User: This site on an anti-sigma factor antagonist mixes greasy helix faces with polar loops and scattered charges. How can a nanobody cover the hydrocarbon without stranding polar groups that give up water?

Target: MTDPTLTATRRTHAGGATVLAVAGELDHHTAPELTRLIQEEPFGPALPVLIDLSGLTYCDSTGITVLIGADRQAREAGAPLVLVGVTADQMHVFRIIGLDQLFTFQPTVEDAIEALRA

Starting nanobody: DVQLVESGGGLVQPGGSLRLSCAASGRIPSHYPVGWFRQAPGKAREFVVAILGGHPLGDAVSLEGRFTISRDNAKNTVYLQINSLRPEDTAVYYCASFTPILGSGRLSGFGYDYWGQGTLVTVSS

Predicted complex (target, then binder):
Amino acid sequence: MTDPTLTATRRTHAGGATVLAVAGELDHHTAPELTRLIQEEPFGPALPVLIDLSGLTYCDSTGITVLIGADRQAREAGAPLVLVGVTADQMHVFRIIGLDQLFTFQPTVEDAIEALRA
Amino acid sequence: DVQLVESGGGLVQPGGSLRLSCAASGRIPSHYPVGWFRQAPGKAREFVVAILGGHPLGDAVSLEGRFTISRDNAKNTVYLQINSLRPEDTAVYYCASFTPILGSGRLSGFGYDYWGQGTLVTVSS
Repeated sequence: MTDPTLTATRRTHAGGATVLAVAGELDHHTAPELTRLIQEEPFGPALPVLIDLSGLTYCDSTGITVLIGADRQAREAGAPLVLVGVTADQMHVFRIIGLDQLFTFQPTVEDAIEALRA
Repeated sequence: DVQLVESGGGLVQPGGSLRLSCAASGRIPSHYPVGWFRQAPGKAREFVVAILGGHPLGDAVSLEGRFTISRDNAKNTVYLQINSLRPEDTAVYYCASFTPILGSGRLSGFGYDYWGQGTLVTVSS
């Protein structure tokens, strides 16, 4: 058995936010792993969730659908959700399809935490 | 290979409505966006709206919510309802199935796609 092409992990940041860190390829085959972590996440107004995409090497429309679902779940629960570590090239794709207006973005986990305290 | 065939274009008055259809000759997986681009005379082709797994994609604010997309999976057909038409909406409308890719470096972009031949929408001024 080889290592998985996606690593999706959950950790609590010192400031109380949950960080879902995604590394590798997020596609039709690997998306269920991240979907599971999102479904298990207790979203709420005092429970910020950061999805750290800085390790993402590939994400297709299946992966984008998972991120849209996470945003919807967070909004329904009144929870802050922030995408972290999206590159400029990836942001260009988001802008073309209009998802730059849906998500909240920060460059790093620390930037996201600082913004949430403001 | 999938072919996309648009229909429903025509000449309309300002404030009118049209419904465009995009019929696919074969199954397009639900995780592939299907949607609409348009190209006005003398301009580059631009993205209008798409649907991905039941979620609309596109800039509804810049189009003031006048464009509504839906998908009938049983008929392999995507519909674009265009309301409150304006002369600036005059364009050839193309149906497309495409894959946005968030990759490393220059791998970001759009992958495999299918395009229709286009249907002309003309809004008289």

Expert: It needs both a close fit and hydrogen-bond partners. The structures, and whether binding rises or falls, are computed predictions that no measurement has confirmed. Numbering runs sequentially along each chain, without an antibody scheme. Mutations are always in the binder, and each trial is compared with the reference, the best design so far.

User: What does Gly58Met/Ile101Val/Gly103Met/Gly109Trp do?

Expert: It scores far below the starting design, with no reliable placement on the target. Originally, the backbones of Gly58 and Gly103 hydrogen-bond to target Ile97 and Gln90, while Ile101 rests against target Tyr58. Replacing glycines may crowd the loops, but no mutation is isolated.

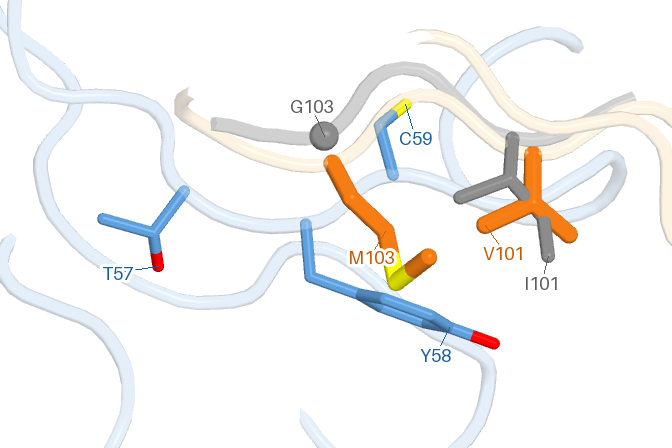
Gly103Met and Ile101Val near target Thr57, Tyr58 and Cys59, with old side chains gray, new ones orange and target residues blue. In every panel, a dashed line is a polar contact in that particular model; the discussion ignores those that don't recur across predictions.

User: And Tyr32Asn/Gly58Gln/Pro100Tyr/Leu102Val?

Expert: This also ranks far lower, and its binding geometry is uncertain. In the reference's CDR3, Pro100 meets target Ser61, Ile64 and Ile97, and Leu102 nestles among target Cys59, Ile64, Gln90, Val93 and Phe94. Enlarging one while shortening the other could spoil the fit, though the remaining mutations may contribute.

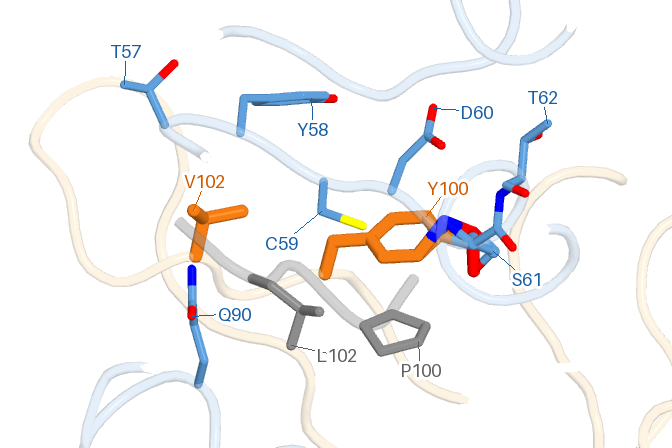
Leu102Val and Pro100Tyr with target Cys59, Ser61 and Gln90.

User: What about Tyr32Trp/Phe98Tyr/Leu102Trp/Ser108Met?

Expert: It is expected to reduce affinity sharply, and no dependable complex emerges. Tyr32 and Phe98 only graze the target in the reference, and Ser108 lies against target Asp89. Tryptophan may be too bulky for the pocket holding binder Leu102, but this trial cannot establish that.

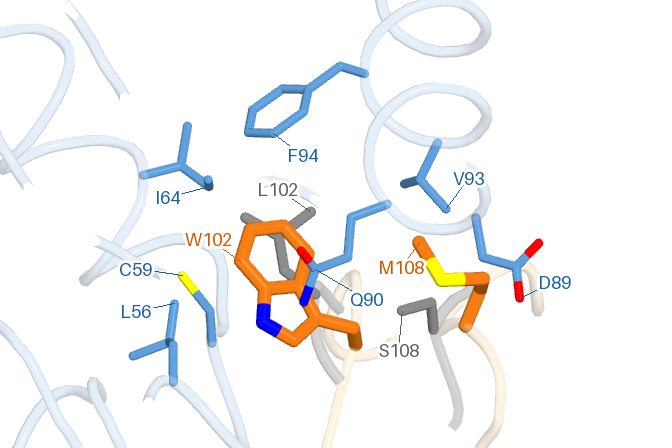
Leu102Trp and Ser108Met with target Ile64, Asp89, Val93 and Phe94.

User: How does His55Phe/Leu57Tyr/Gly105Pro/Arg106Trp fare?

Expert: It comes out far behind in the prediction, without a trustworthy pose. In the reference's CDR2, His55 contacts target Ile68 and Leu57 contacts target Leu99, while Gly105 and Arg106 brush target Asp89. Added bulk or a stiffer CDR3 could be responsible.

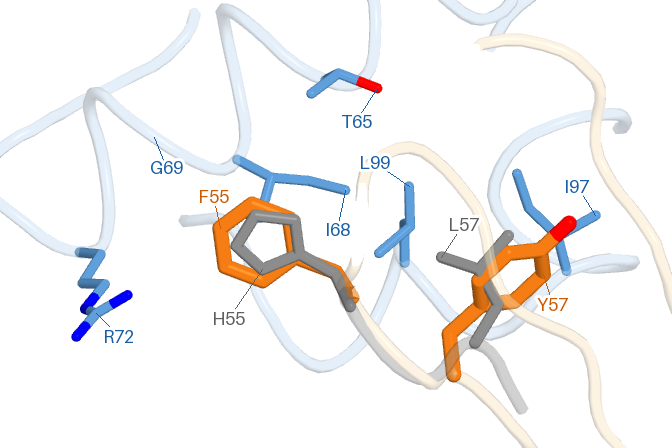
Leu57Tyr and His55Phe, laid onto the earlier pose, near target Ile68, Ile97 and Leu99.

User: What happens with Ser30Asp/Gly54Asp/Gly103Arg/Arg106Gly?

Expert: The modelled interface improves, and this becomes the reference. Arg103 keeps the backbone bond to target Gln90 and lays its long side chain against target Tyr58. Binder Leu107 and Ser108 gain hydrogen bonds to target Asp89, although binder Leu102 loses touch with target Ile64. Neither new aspartate makes a steady contact here, and Gly106 remains marginal. The credit belongs to the set.

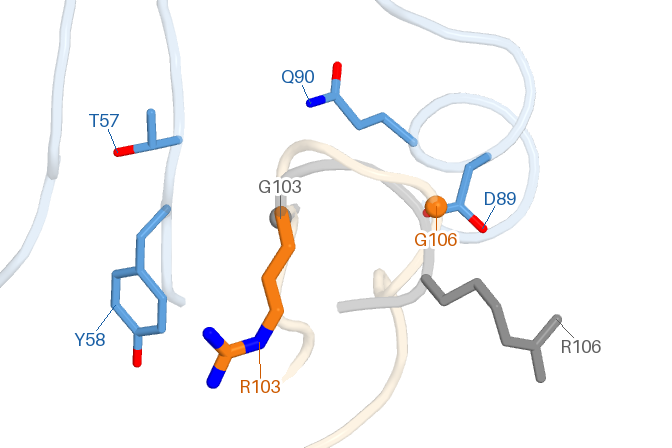
Gly103Arg and Arg106Gly with target Tyr58, Asp89 and Gln90.

User: And Pro100Ile alone?

Expert: It scores far above the reference and is carried forward. Ile100 keeps proline's contacts with target Ile64 and Ile97 and adds backbone hydrogen bonding to target Ser61. Proline lacks an amide hydrogen, so isoleucine probably helps by supplying that donor while staying hydrophobic. Binder Leu102 regains target Ile64, while His31 gives up its bond to target Ser61.

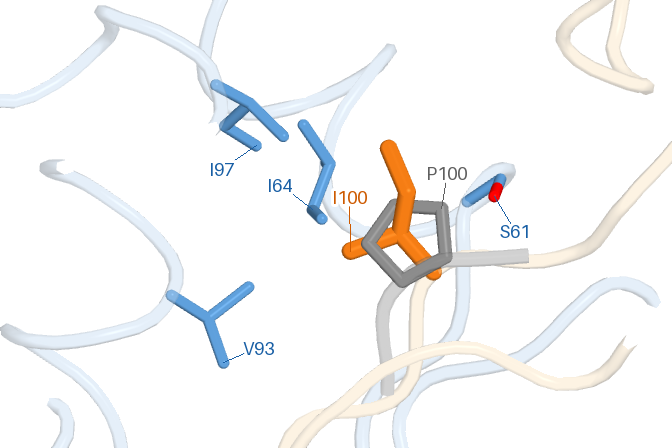
Pro100Ile with target Ser61, Ile64, Val93 and Ile97.

User: What does Gly53Arg do?

Expert: The prediction is essentially unchanged, so the reference stays. Glycine has no steady partner, whereas Arg53 reaches target Thr65, as does neighbouring binder Leu52. Extra contact evidently need not bring a gain.

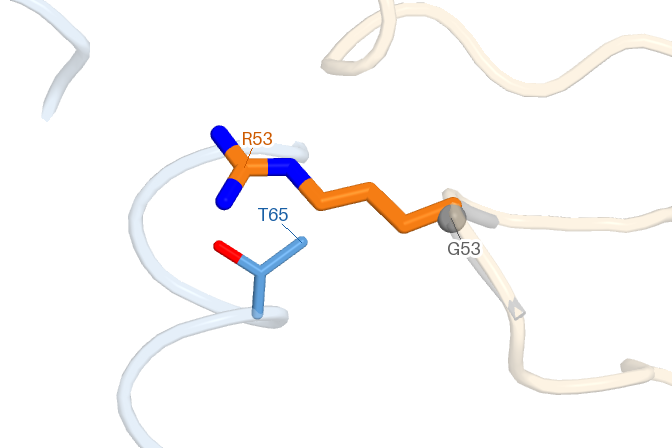
Gly53Arg beside target Thr65.

User: What about Leu57Ala/Ile100Asn/Ile101Leu/Phe110Ala?

Expert: The modelled interface deteriorates badly, and the binder shifts. Ala57 keeps target Ile97 but loses Leu99, and Ala110 abandons target Ile96 and Ile97. Asn100 leaves target Ser61, Ile64 and Ile97 to bond with the backbone of target Thr57 and Cys59, while Leu101 moves from target Tyr58 to Cys59, Asp60 and Ile64. The new polar contacts apparently cannot repay the lost hydrophobic cover.

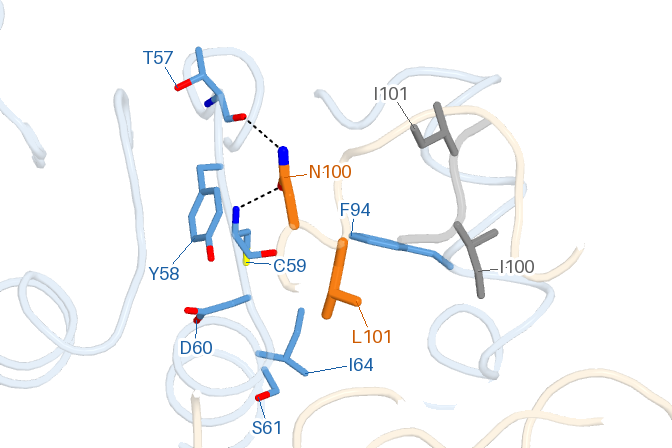
Ile100Asn and Ile101Leu near target Tyr58, Cys59 and Ile64, with the old binder laid onto the new pose.

User: And Gly58Asp/Ile101Phe/Leu107Ile/Phe110Leu?

Expert: It ranks lower. Asp58 preserves the backbone bond to target Ile97, and Phe101 still meets target Tyr58. However, Ile107 loses the backbone bond to target Asp89, and Leu110 only skims the Ile96 and Ile97 that phenylalanine covers on the target. Either loss could matter.

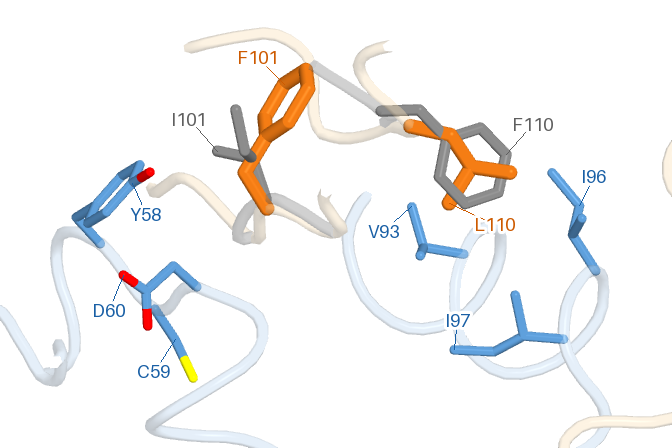
Ile101Phe and Phe110Leu with target Tyr58, Ile96 and Ile97.

User: How does Leu107Lys fare?

Expert: It scores about level with the reference and is not kept. Despite their opposite charges, Lys107 forms no salt bridge with target Asp89. The backbone bond to that residue disappears, as does binder Ser104's packing against target Thr57, so these contacts seem dispensable here.

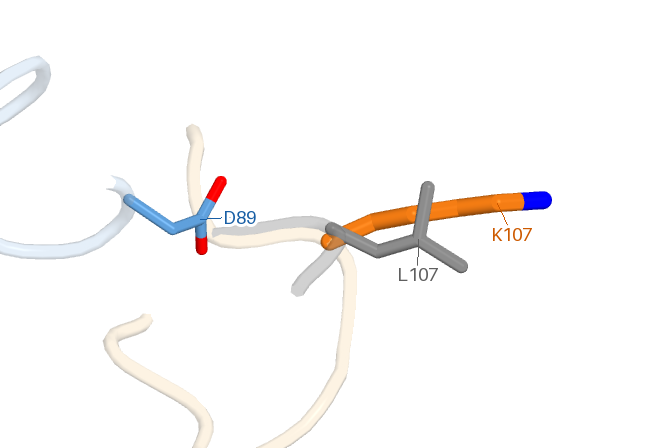
Leu107Lys beside target Asp89.

User: What happens with Leu102Val/Gly106Leu/Ser108Pro/Phe110Tyr?

Expert: A large drop in affinity is predicted. Val102 keeps the backbone bond to target Cys59 and still meets Val93 and Phe94, but no longer reaches target Ile64 or Gln90. Pro108 trades hydrogen bonds to target Asp89 for hydrophobic contacts, while Leu106 and Tyr110 make only glancing contact. An underfilled pocket and lost polar anchoring are both plausible causes.

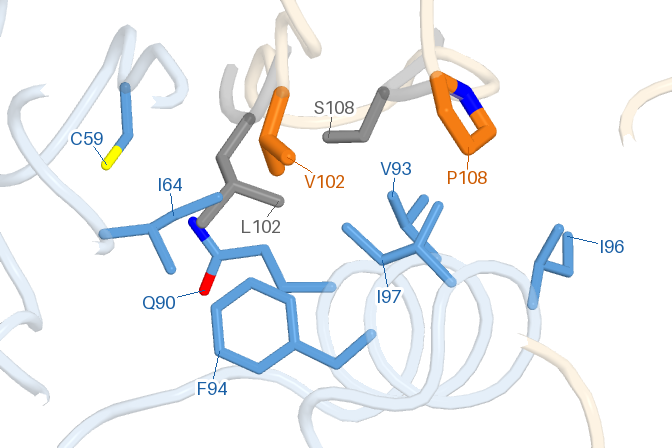
Leu102Val and Ser108Pro with target Cys59, Ile64, Val93 and Ile96.

User: And Leu102Asp by itself?

Expert: It falls far behind in the prediction, leaving no credible pose. Leucine fills the largely nonpolar pocket around target Ile64, Val93 and Phe94, where a carboxylate would shed water without finding a positive partner. That likely explains the loss, and the earlier valine and tryptophan variants suggest that shape matters too.

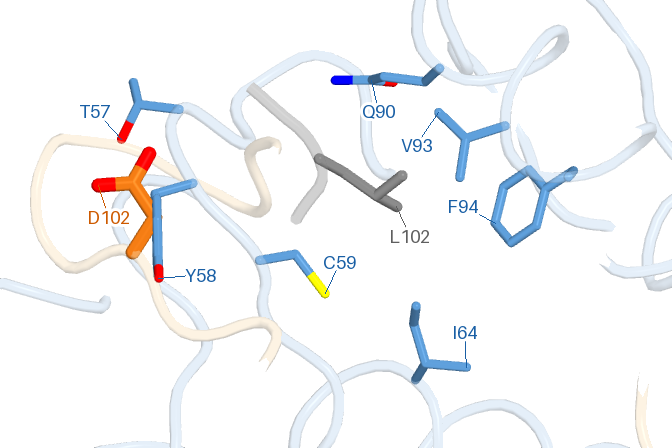
Leu102Asp, laid onto the earlier pose, among target Cys59, Ile64, Val93 and Phe94.

User: What does Leu57Asp do?

Expert: This scores far below the reference. Leucine covers target Ile97 and Leu99, but aspartate finds no lasting partner. Binder His55 also loses target Ile68 and Leu102, and a salt bridge that Asp54 makes in the reference with target Arg72 passes to binder Asp59. The charge seems to dislodge CDR2 from its hydrophobic patch.

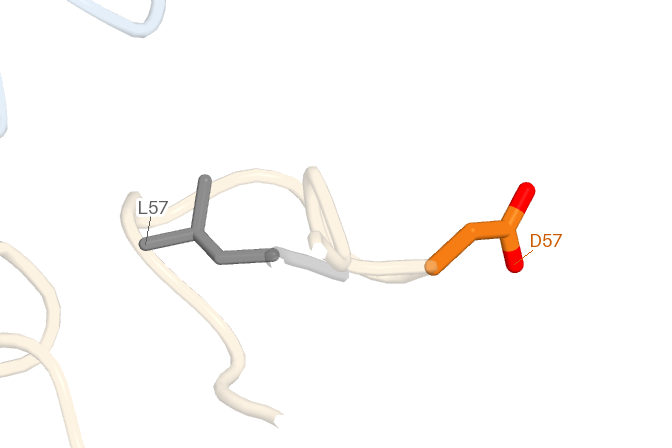
Leu57Asp, with the old binder laid onto the new pose and no target residue close enough to draw.

User: What about His31Asp?

Expert: The ranking hardly moves, and the reference stands. In CDR1, histidine only brushes target His28, Ser61 and Thr62, whereas aspartate sits against Thr62 and hydrogen-bonds to it. The cost of dehydrating the carboxylate may cancel that benefit.

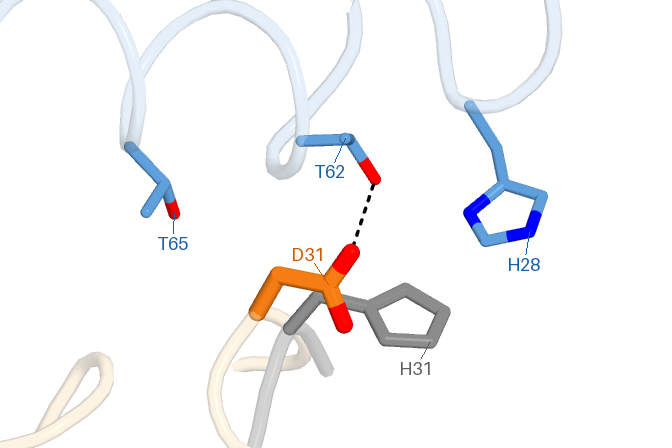
His31Asp near target His28, Thr62 and Thr65.

User: And His31Asp/Tyr32Arg/Thr99Asn/Ser104Ala?

Expert: This combination is expected to enhance affinity and becomes the reference. Asp31 again bonds to target Thr62, Arg32 makes no steady contact, and Ala104 retains serine's backbone bond and packing with target Thr57. Where Thr99 only grazes target Asp60 and Ser61, Asn99 hydrogen-bonds to both the backbone and side chain of Ser61. Since His31Asp alone changes little, the asparagine amide is a plausible contributor, though it is not tested separately.

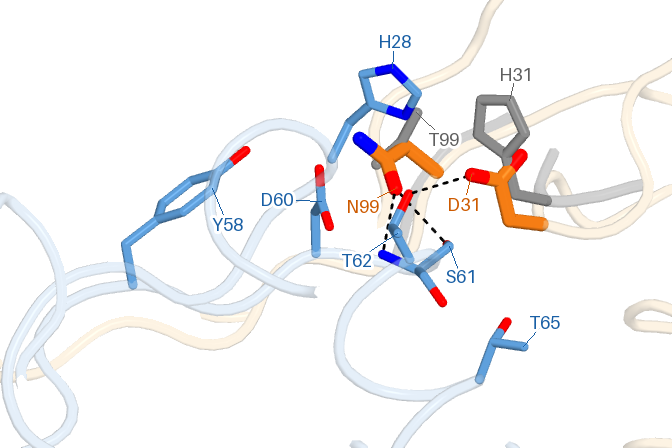
His31Asp and Thr99Asn with target Asp60, Ser61 and Thr62.

User: How does Leu52Lys/His55Arg/Leu57Met/Ala104Gly fare?

Expert: It ranks far lower, with a shifted pose. Lys52 moves from target Ile64 to Thr62, Arg55 leaves target Ile68 and Leu102, and Met57 exchanges target Ile97 and Leu99 for Thr65. Gly104 keeps only its backbone bond to target Thr57. Binder Asp31 and Asp54 lose their partners too. Placing charges against a greasy surface may drive the shift.

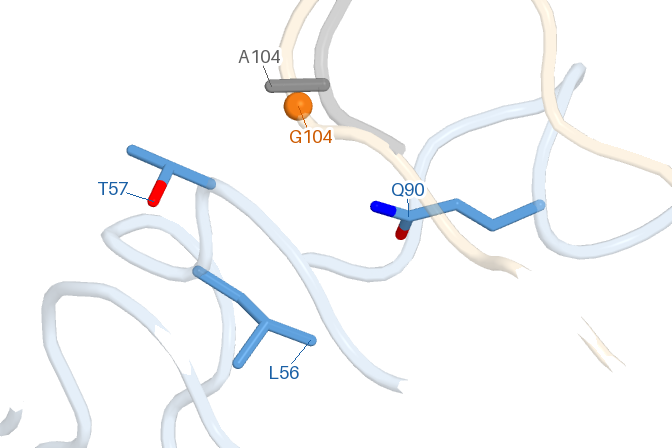
Ala104Gly near target Leu56, Thr57 and Gln90.

User: Which design is best overall?

Expert: The one carrying Ser30Asp/His31Asp/Tyr32Arg/Gly54Asp/Thr99Asn/Pro100Ile/Gly103Arg/Ser104Ala/Arg106Gly. It scores far above the start, and its interface is predicted with confidence.

Its sequence: DVQLVESGGGLVQPGGSLRLSCAASGRIPDDRPVGWFRQAPGKAREFVVAILGDHPLGDAVSLEGRFTISRDNAKNTVYLQINSLRPEDTAVYYCASFNIILRAGGLSGFGYDYWGQGTLVTVSS

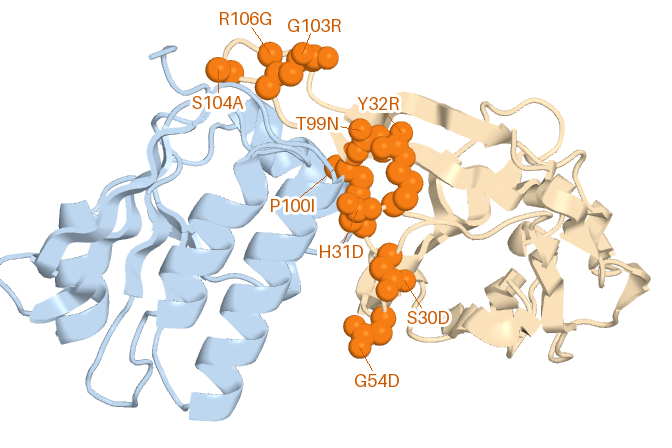
The whole final complex, with the target pale blue, the binder pale orange and side chains that differ from the start as orange spheres.

User: So what does this target want from a binder?

Expert: The predictions favor a hydrophobic core held by backbone hydrogen bonds. The firmest evidence, from single mutations, supports binder Ile100 against target Ile64 and Ile97 with its backbone bonded to Ser61, binder Leu102 in the pocket by target Val93 and Phe94, and binder Leu57 over target Ile97 and Leu99. The binder's aromatic Phe110 and framework Phe47 extend that cover to target Ile96.

Around the core, the predictions favor matched polar groups: binder Asn99 with target Ser61, Ser108 with target Asp89, and Asp54 with target Arg72, alongside Arg103 against target Tyr58. These are less certain because none is tested alone. The backbones of binder residues 58, 102 and 104 should stay paired with target Ile97, Cys59 and Thr57, respectively.

They disfavor aspartate at binder positions 57 and 102 and proline at 100. More tentatively, avoid resizing Leu102, shrinking Phe110 or putting positive charges at 52 and 55. The single changes tried at binder positions 31, 53 and 107 bring no predicted gain by themselves.